The target is a DUF4296 domain-containing protein from Cytophagales.

Target sequence: MRTIKWAVMLIFLSCNENSKPPKDILGREKMAEILADIHMAESRVSKMNLRSMDSSVVVFSKLQQDIWAKYEVDSSLYNKSYSYYASNPEAMNSLYEIVTQKLEKTDTTSVKQ

Starting minibinder: MSKKEKIAKIAQLELYMINLQTALDNNENVAAVVEAVLKASGVDAADVFNEGDSPEERARKLYKKFLKEKLELWKEIL

The two are predicted to dock like this:
């Protein structure tokens, strides 16, 4: 059947293989959720106006551990994944479009100062 | 800086902090990572390090500096 040859050729030209992250890298949506939570934690620490950066590091570290627990990831997996996205400008731009959307969605606190 | 530019800076600082933390966690190439981060960031070593600081102390001081910068940027966004 000649139509099968055409379908095979079209599949052969597909974009299935491009720009996907390696198998043991966090996918774009999950990575964006984690990054949004990290940046919200950074914003939260900045609002605390702690007296020293040593205190800010301690508080931020605790918040980051909570994020690791929430998503069932560790710092090693997150760090490796971030480095992958950072080394691929197109992937990084796509990732941070999602991150900024999530951050803007949570920026509905205009109700109070 | 615009809000978009501040967020881009926060993302860049995150990359520096991740590189520093990874080197510290693995206890590998810390001095080389510190030097690479200094070059990429343009940070003046004299402003941040004390004479005699170990590579690990330098990495932790840079990490703390970049966290401070991220926190300051968030104050400007919020």

All structures and binding outcomes here are computed predictions, and none has been checked by experiment.

## Step 1: K64Y

The binder's K64, in helix 3, rests against the target's M53 and forms a salt bridge with D54. Swapping it for tyrosine greatly reduces predicted binding.

Y64 touches the target's V57 instead, and the binder's L67, W74 and L78 also lose contacts. Lysine offers a hydrocarbon stem to the methionine and a positive tip to the aspartate, a combination that a neutral ring probably cannot replace. The starting design remains the parent, the best design so far, on which each swap is made.

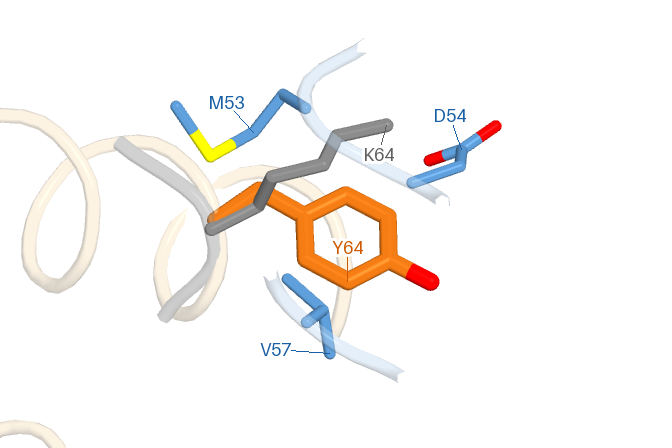
K64Y near the target's M53, D54 and V57, with the old side chain gray, the new one orange and target residues blue. Dashes in these pictures mark polar contacts in a single prediction; the text goes by what most predictions agree on, which may be fewer bonds.

## Step 2: K70R

Also in helix 3, the binder's K70 lies along the target's E42 and pairs with its charge. With arginine here, predicted binding falls sharply.

R70 cannot be placed reliably, so its contacts are unknown. Since the charge is conserved, the site may depend on lysine's shorter reach or smaller head group.

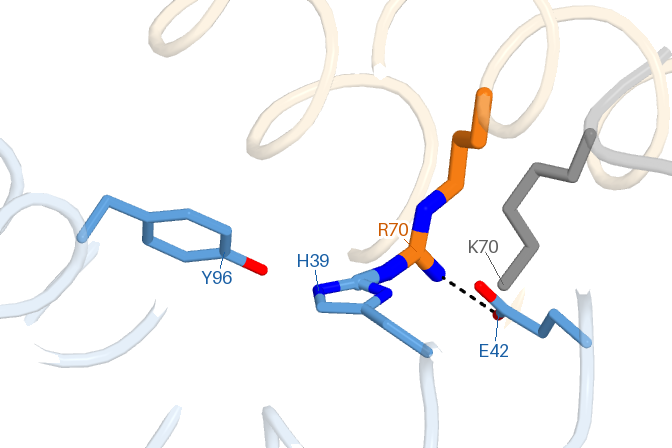
K70R with the target's H39, E42 and Y96.

## Step 3: W74N

The binder's W74 spreads its ring over the target's H39, E42 and S43 and donates a hydrogen bond to E42. Predicted binding is reduced by the swap to asparagine.

N74 keeps the hydrogen bond but touches only E42. The binder's I10 gains contact with the target's H39, while the binder's L71 and L78 lose contacts. The ring's broad surface appears to supply something the hydrogen bond alone does not.

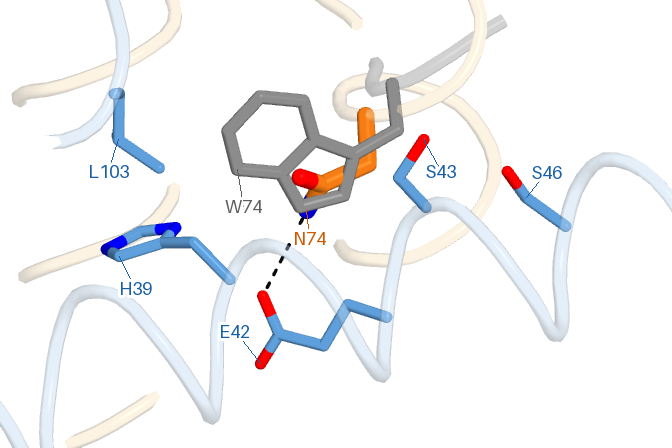
W74N with the target's H39, E42, S43, S46 and L103.

## Step 4: E14I

In helix 1, the binder's E14 hydrogen-bonds to the target's Y78 and leans on Y82, but also sits near the like charge of E42. Isoleucine in its place brings a large drop in predicted binding.

I14 retains only the Y82 contact. The binder shifts, and its L71 and W74 lose touch with the target's M53 and S43, respectively. Any relief from charge repulsion seems outweighed by putting a bulky, wholly nonpolar group in a partly polar spot.

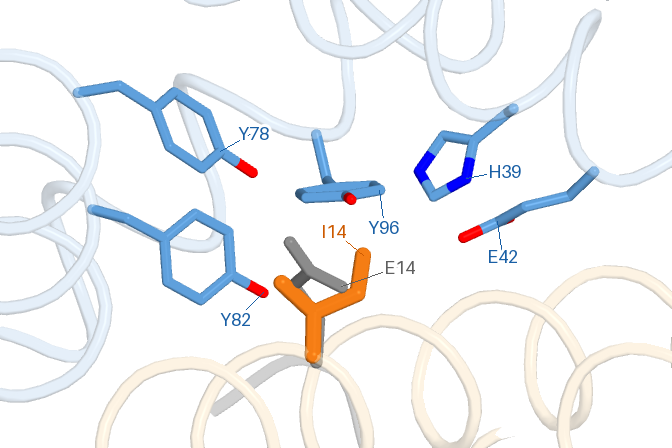
E14I with the target's H39, E42, Y78, Y82 and Y96.

## Step 5: K75Y

Near the end of helix 3, the binder's K75 lies against the target's S46 and hydrogen-bonds to N49 in a loop. The tyrosine swap leaves predicted binding much reduced.

Y75 meets the target's K47 instead. The binder's Y63 and W74 pick up contacts, but L71 leaves the target's V45 and M53, and W74 leaves S43. A rigid ring is probably ill suited to polar groups that a flexible hydrogen-bond donor can reach.

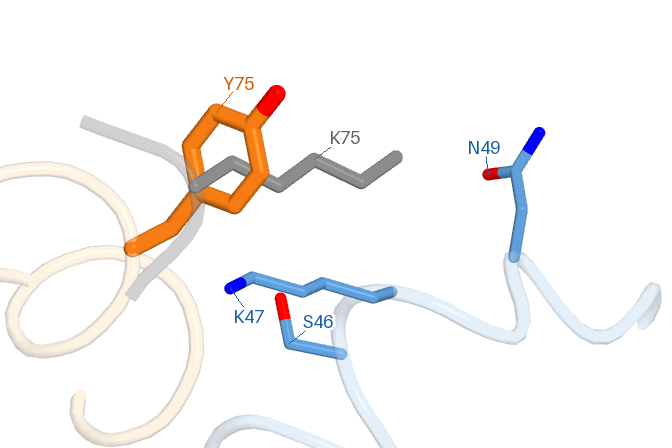
K75Y with the target's S46, K47 and N49.

## Step 6: K9Q

The binder's K9, in helix 1, has no lasting contact with the target. Changing it to glutamine improves predicted binding, and this design becomes the parent.

Q9 makes no lasting contact either, and the only change elsewhere is that the binder's L78 leaves the target's K47. The contacts do not explain the gain.

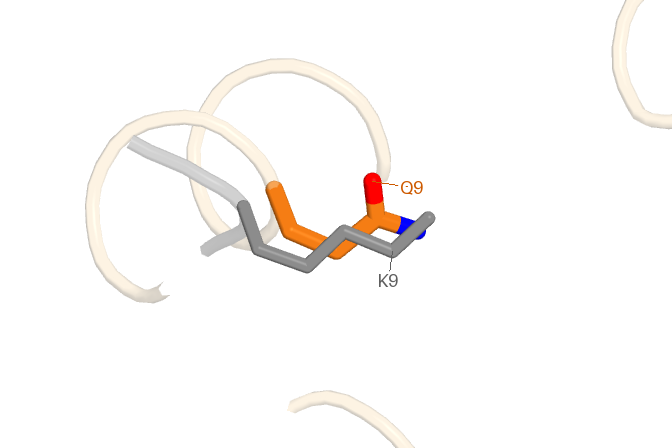
K9Q, with no target residue close enough to be drawn.

## Step 7: I10P

The binder's I10 only grazes the target's H39 and E42. When proline replaces it, predicted binding is severely reduced.

P10 has no persistent partner, and the binder moves. Its K4 gains contacts with the target's Y96 and E97, but its A11 loses Y96 and a backbone hydrogen bond to Y82, and its I18 leaves Y78. Proline lacks the amide hydrogen a helix needs, so it likely distorts helix 1, in addition to removing isoleucine's bulk.

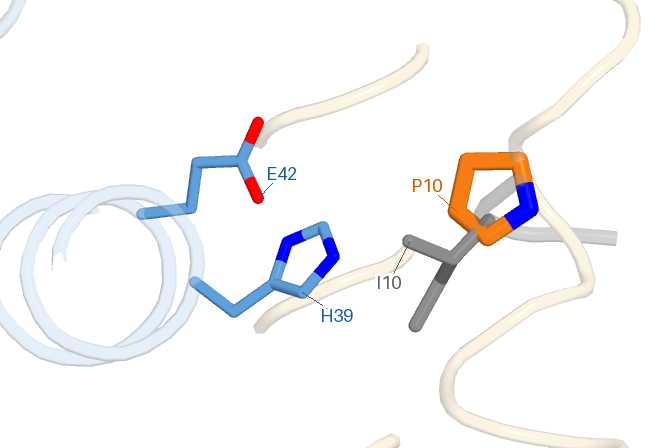
I10P with the target's H39 and E42.

## Step 8: I18V

Farther along helix 1, the binder's I18 sits against the target's Y78, N79 and Y82. Predicted binding improves with valine, so the parent now carries K9Q+I18V.

V18 keeps N79 and Y82 but no longer reaches Y78. Valine is also branched and nonpolar but one carbon smaller, and it may simply fit this space more comfortably. A contact can evidently be given up while the prediction gets better.

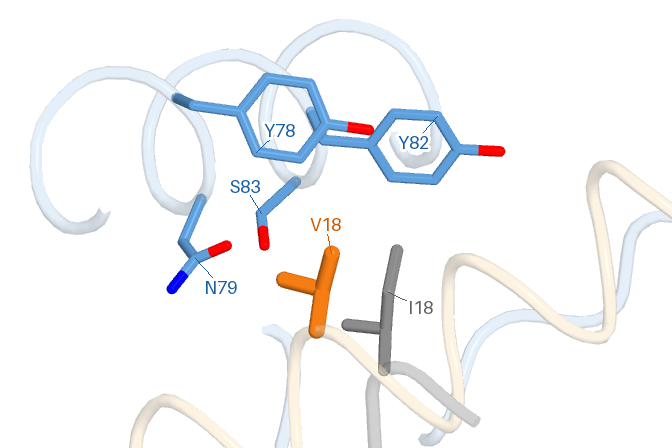
I18V with the target's Y78, N79, Y82 and S83.

## Step 9: L15V

The binder's L15 nestles against the target's Y82 and A86. Shortening it to valine cuts predicted binding heavily.

V15 only brushes those residues, and the binder repositions. Its T22 loses a hydrogen bond to the target's N79, and its K64 and L67 come away from M53. Leucine's extra reach seems necessary to seat helix 1, and valine's lower preference for helices may add to the cost.

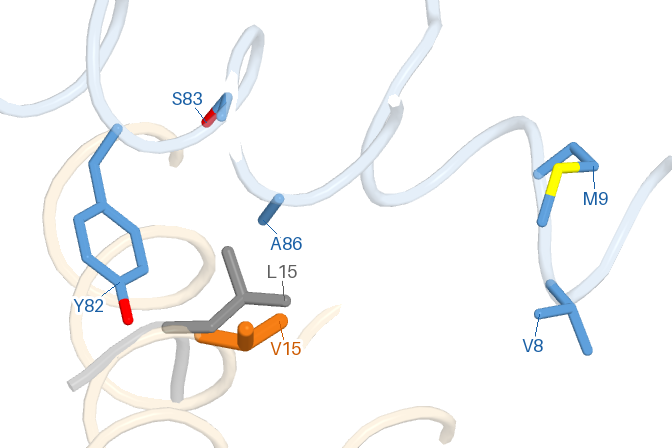
L15V with the target's V8, M9, Y82, S83 and A86.

## Step 10: K75L

This swap puts leucine in place of the binder's K75, which touches the target's S46 and hydrogen-bonds to N49. The result is a steep reduction in predicted binding.

L75 still touches S46 but cannot bond to N49. The binder's T22 also loses the target's N79, and its K64 and L67 lose M53. Together with the tyrosine result, this suggests that surface contact is insufficient here without a long side chain ending in a polar, perhaps positive, group.

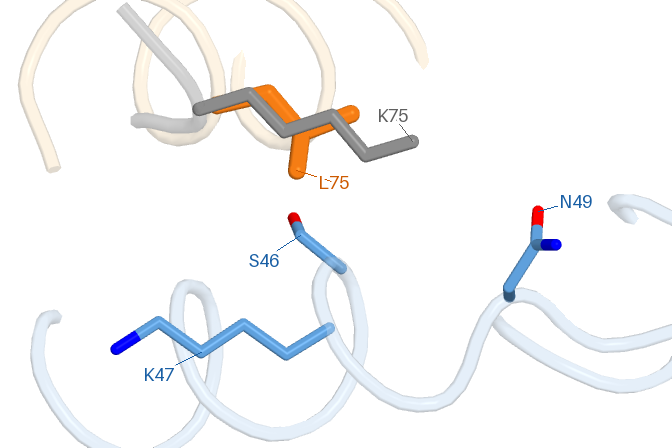
K75L with the target's S46, K47 and N49.

## Step 11: L67P

In helix 3, the binder's L67 covers a hydrophobic patch formed by the target's M53, V57 and F60. Predicted binding is far weaker with proline.

P67 reaches only V57, and the binder sits differently. Its L71 loses both its contact and a backbone hydrogen bond with the target's S46, and its T22 loses the bond to N79. Proline probably both uncovers the patch and bends the helix, and this swap cannot separate the effects.

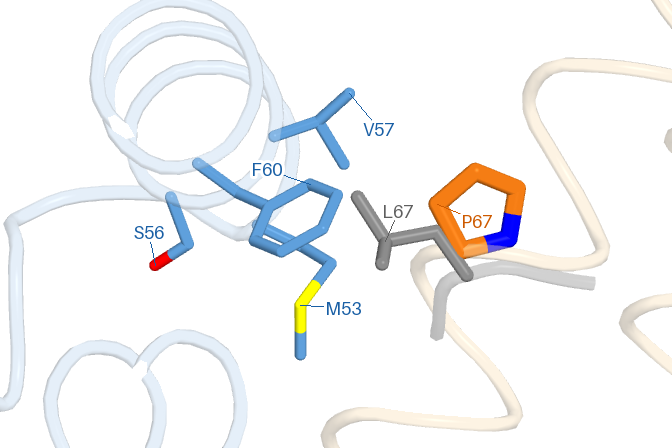
L67P with the target's M53, S56, V57 and F60.

## Step 12: E14T

Threonine now replaces the binder's E14, which bonds to the target's Y78, touches Y82 and lies near E42. Predicted binding is essentially unchanged, and the parent keeps E14.

Like isoleucine, T14 contacts only Y82, so neither the charge nor the Y78 hydrogen bond appears essential. Threonine's smaller size and hydroxyl group may let it sit where isoleucine does not, although the two swaps are made on different parents.

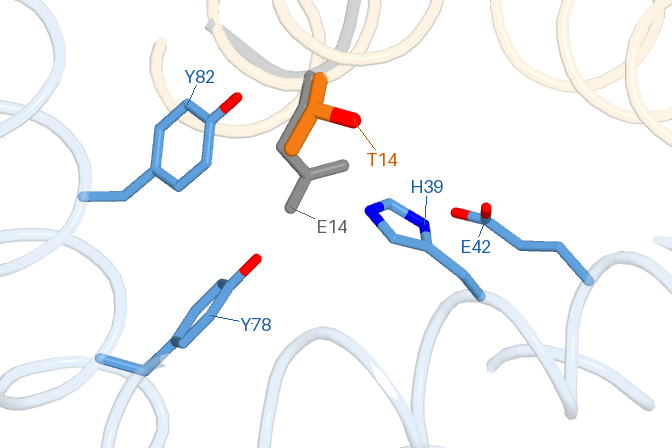
E14T with the target's H39, E42, Y78 and Y82.

## Step 13: W74N

In the K9Q+I18V parent, the binder's W74 touches the target's L103 as well as H39, E42 and S43, and still hydrogen-bonds to E42. On this background, asparagine reduces predicted binding by a wide margin.

N74 again holds only E42. The binder shifts, its L67 leaves the target's M53, and its K75 loses the bond to N49. The loss on both parents supports the view that the large ring helps hold helix 3 in position.

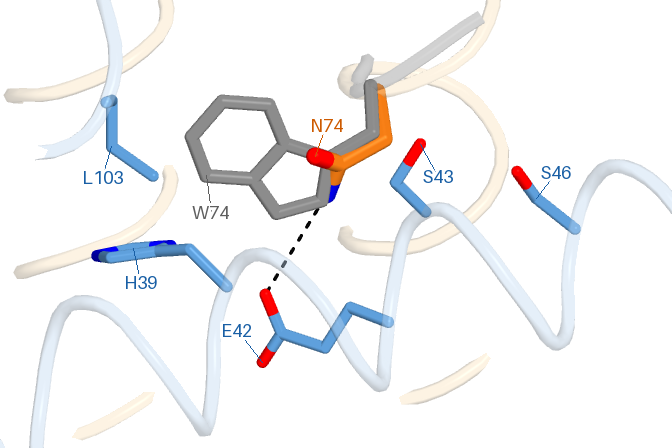
W74N with the target's H39, E42, S43, S46 and L103.

## Step 14: Q9R

The binder's Q9 has no regular partner on the target. Arginine leaves predicted binding about where it was, and the parent retains glutamine.

R9 also makes no lasting contact. Because it restores a positive charge at no evident cost, the gain from K9Q is unlikely to come simply from removing charge.

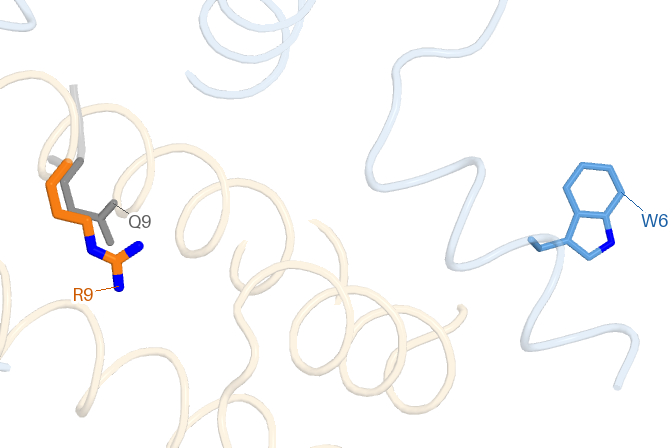
Q9R with the target's W6.

## Step 15: I10K

Here lysine replaces the binder's I10, which is in faint contact with the target's H39 and E42. Predicted binding drops markedly.

K10 forms a hydrogen bond to H39 and a salt bridge to E42, but the binder moves. Its L67, L71 and K75 lose interactions with the target's M53, S46 and N49, respectively. The new bonds may pull helix 3 out of place. Since proline also fares badly, isoleucine may support the binder's shape more than its light target contact suggests.

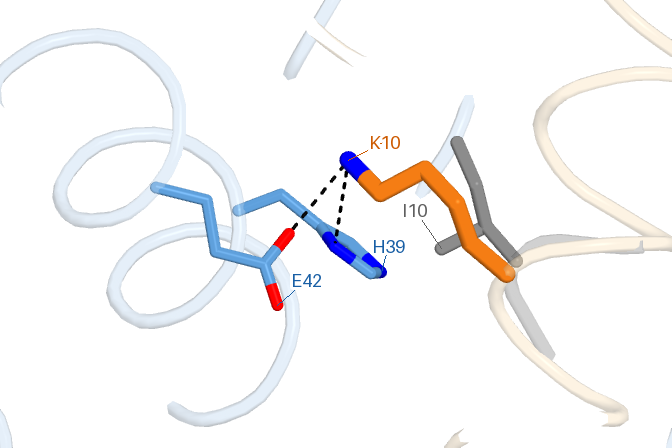
I10K with the target's H39 and E42.

## Step 16: K75R

The binder's K75, against the target's S46 and bonded to N49, is swapped for arginine. Predicted binding holds roughly steady, and lysine stays in the parent.

R75 gives up N49 but hydrogen-bonds to both the side chain and the backbone of S46. The position therefore seems to need a long, positively charged donor more than any particular partner. The lysine-to-arginine exchange that is costly at binder position 70 is tolerated here.

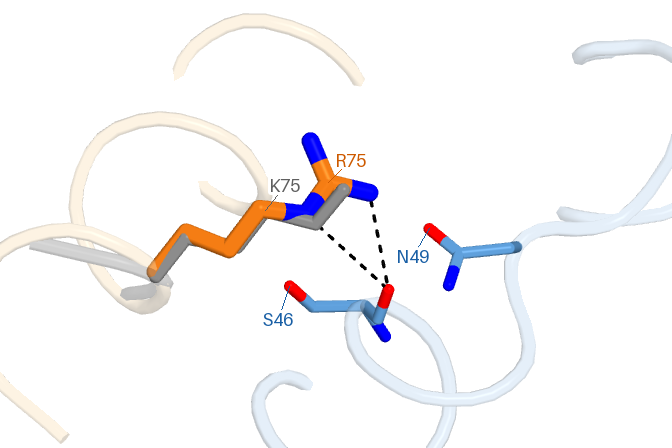
K75R with the target's S46 and N49.

## Step 17: Q9N

The binder's Q9, which stays clear of steady target contact, is shortened to asparagine. There is no appreciable change in predicted binding, and the parent stands.

N9 likewise finds no lasting partner. Glutamine, arginine and asparagine perform alike here, which leaves the disadvantage of the original lysine unexplained.

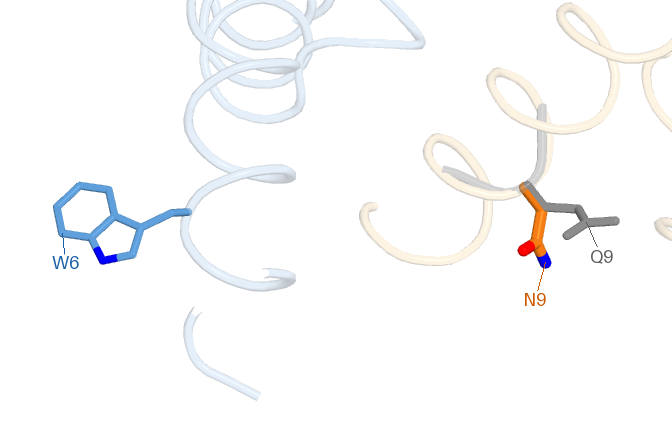
Q9N with the target's W6.

## What the target asks of a binder

The best design overall is K9Q+I18V, with improved predicted binding over the start and a confidently modelled interface.

Final sequence: MSKKEKIAQIAQLELYMVNLQTALDNNENVAAVVEAVLKASGVDAADVFNEGDSPEERARKLYKKFLKEKLELWKEIL

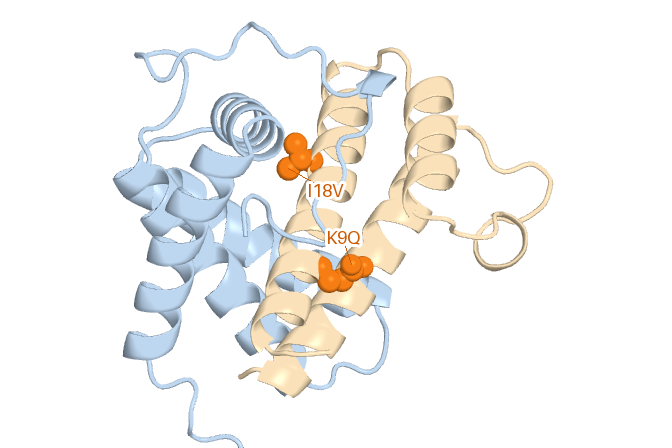
The final complex, with the target pale blue, the binder pale orange and the side chains that differ from the start as orange spheres.

Along the binder's helix 3, the predictions favor lysine at 64 for the target's M53 and D54, leucine at 67 for the M53, V57 and F60 patch, and lysine at 70 for E42. They favor tryptophan's broad ring at 74 over the target's H39, E42, S43 and L103, and lysine or arginine at 75 beside S46. The binder's L71 also bridges the target's E42, V45, S46 and M53, but no swap tests it.

Along helix 1, they favor closely sized nonpolar side chains around the target's Y82: leucine at binder position 15 and the smaller valine at 18. Position 14 accepts glutamate or threonine, position 10 does best with its isoleucine, and position 9 accepts several polar residues. The binder's K3, I7, A11 and T22 add contacts with the target's E104, Y96, Y82 and N79, and are likewise untested.

The predictions disfavor proline in either helix, tyrosine at binder position 64, arginine at 70, isoleucine at 14, shrinking L15 or W74, and tyrosine or leucine at 75. They also disfavor lysine at 10, where new polar bonds come at the price of contacts across the rest of the interface.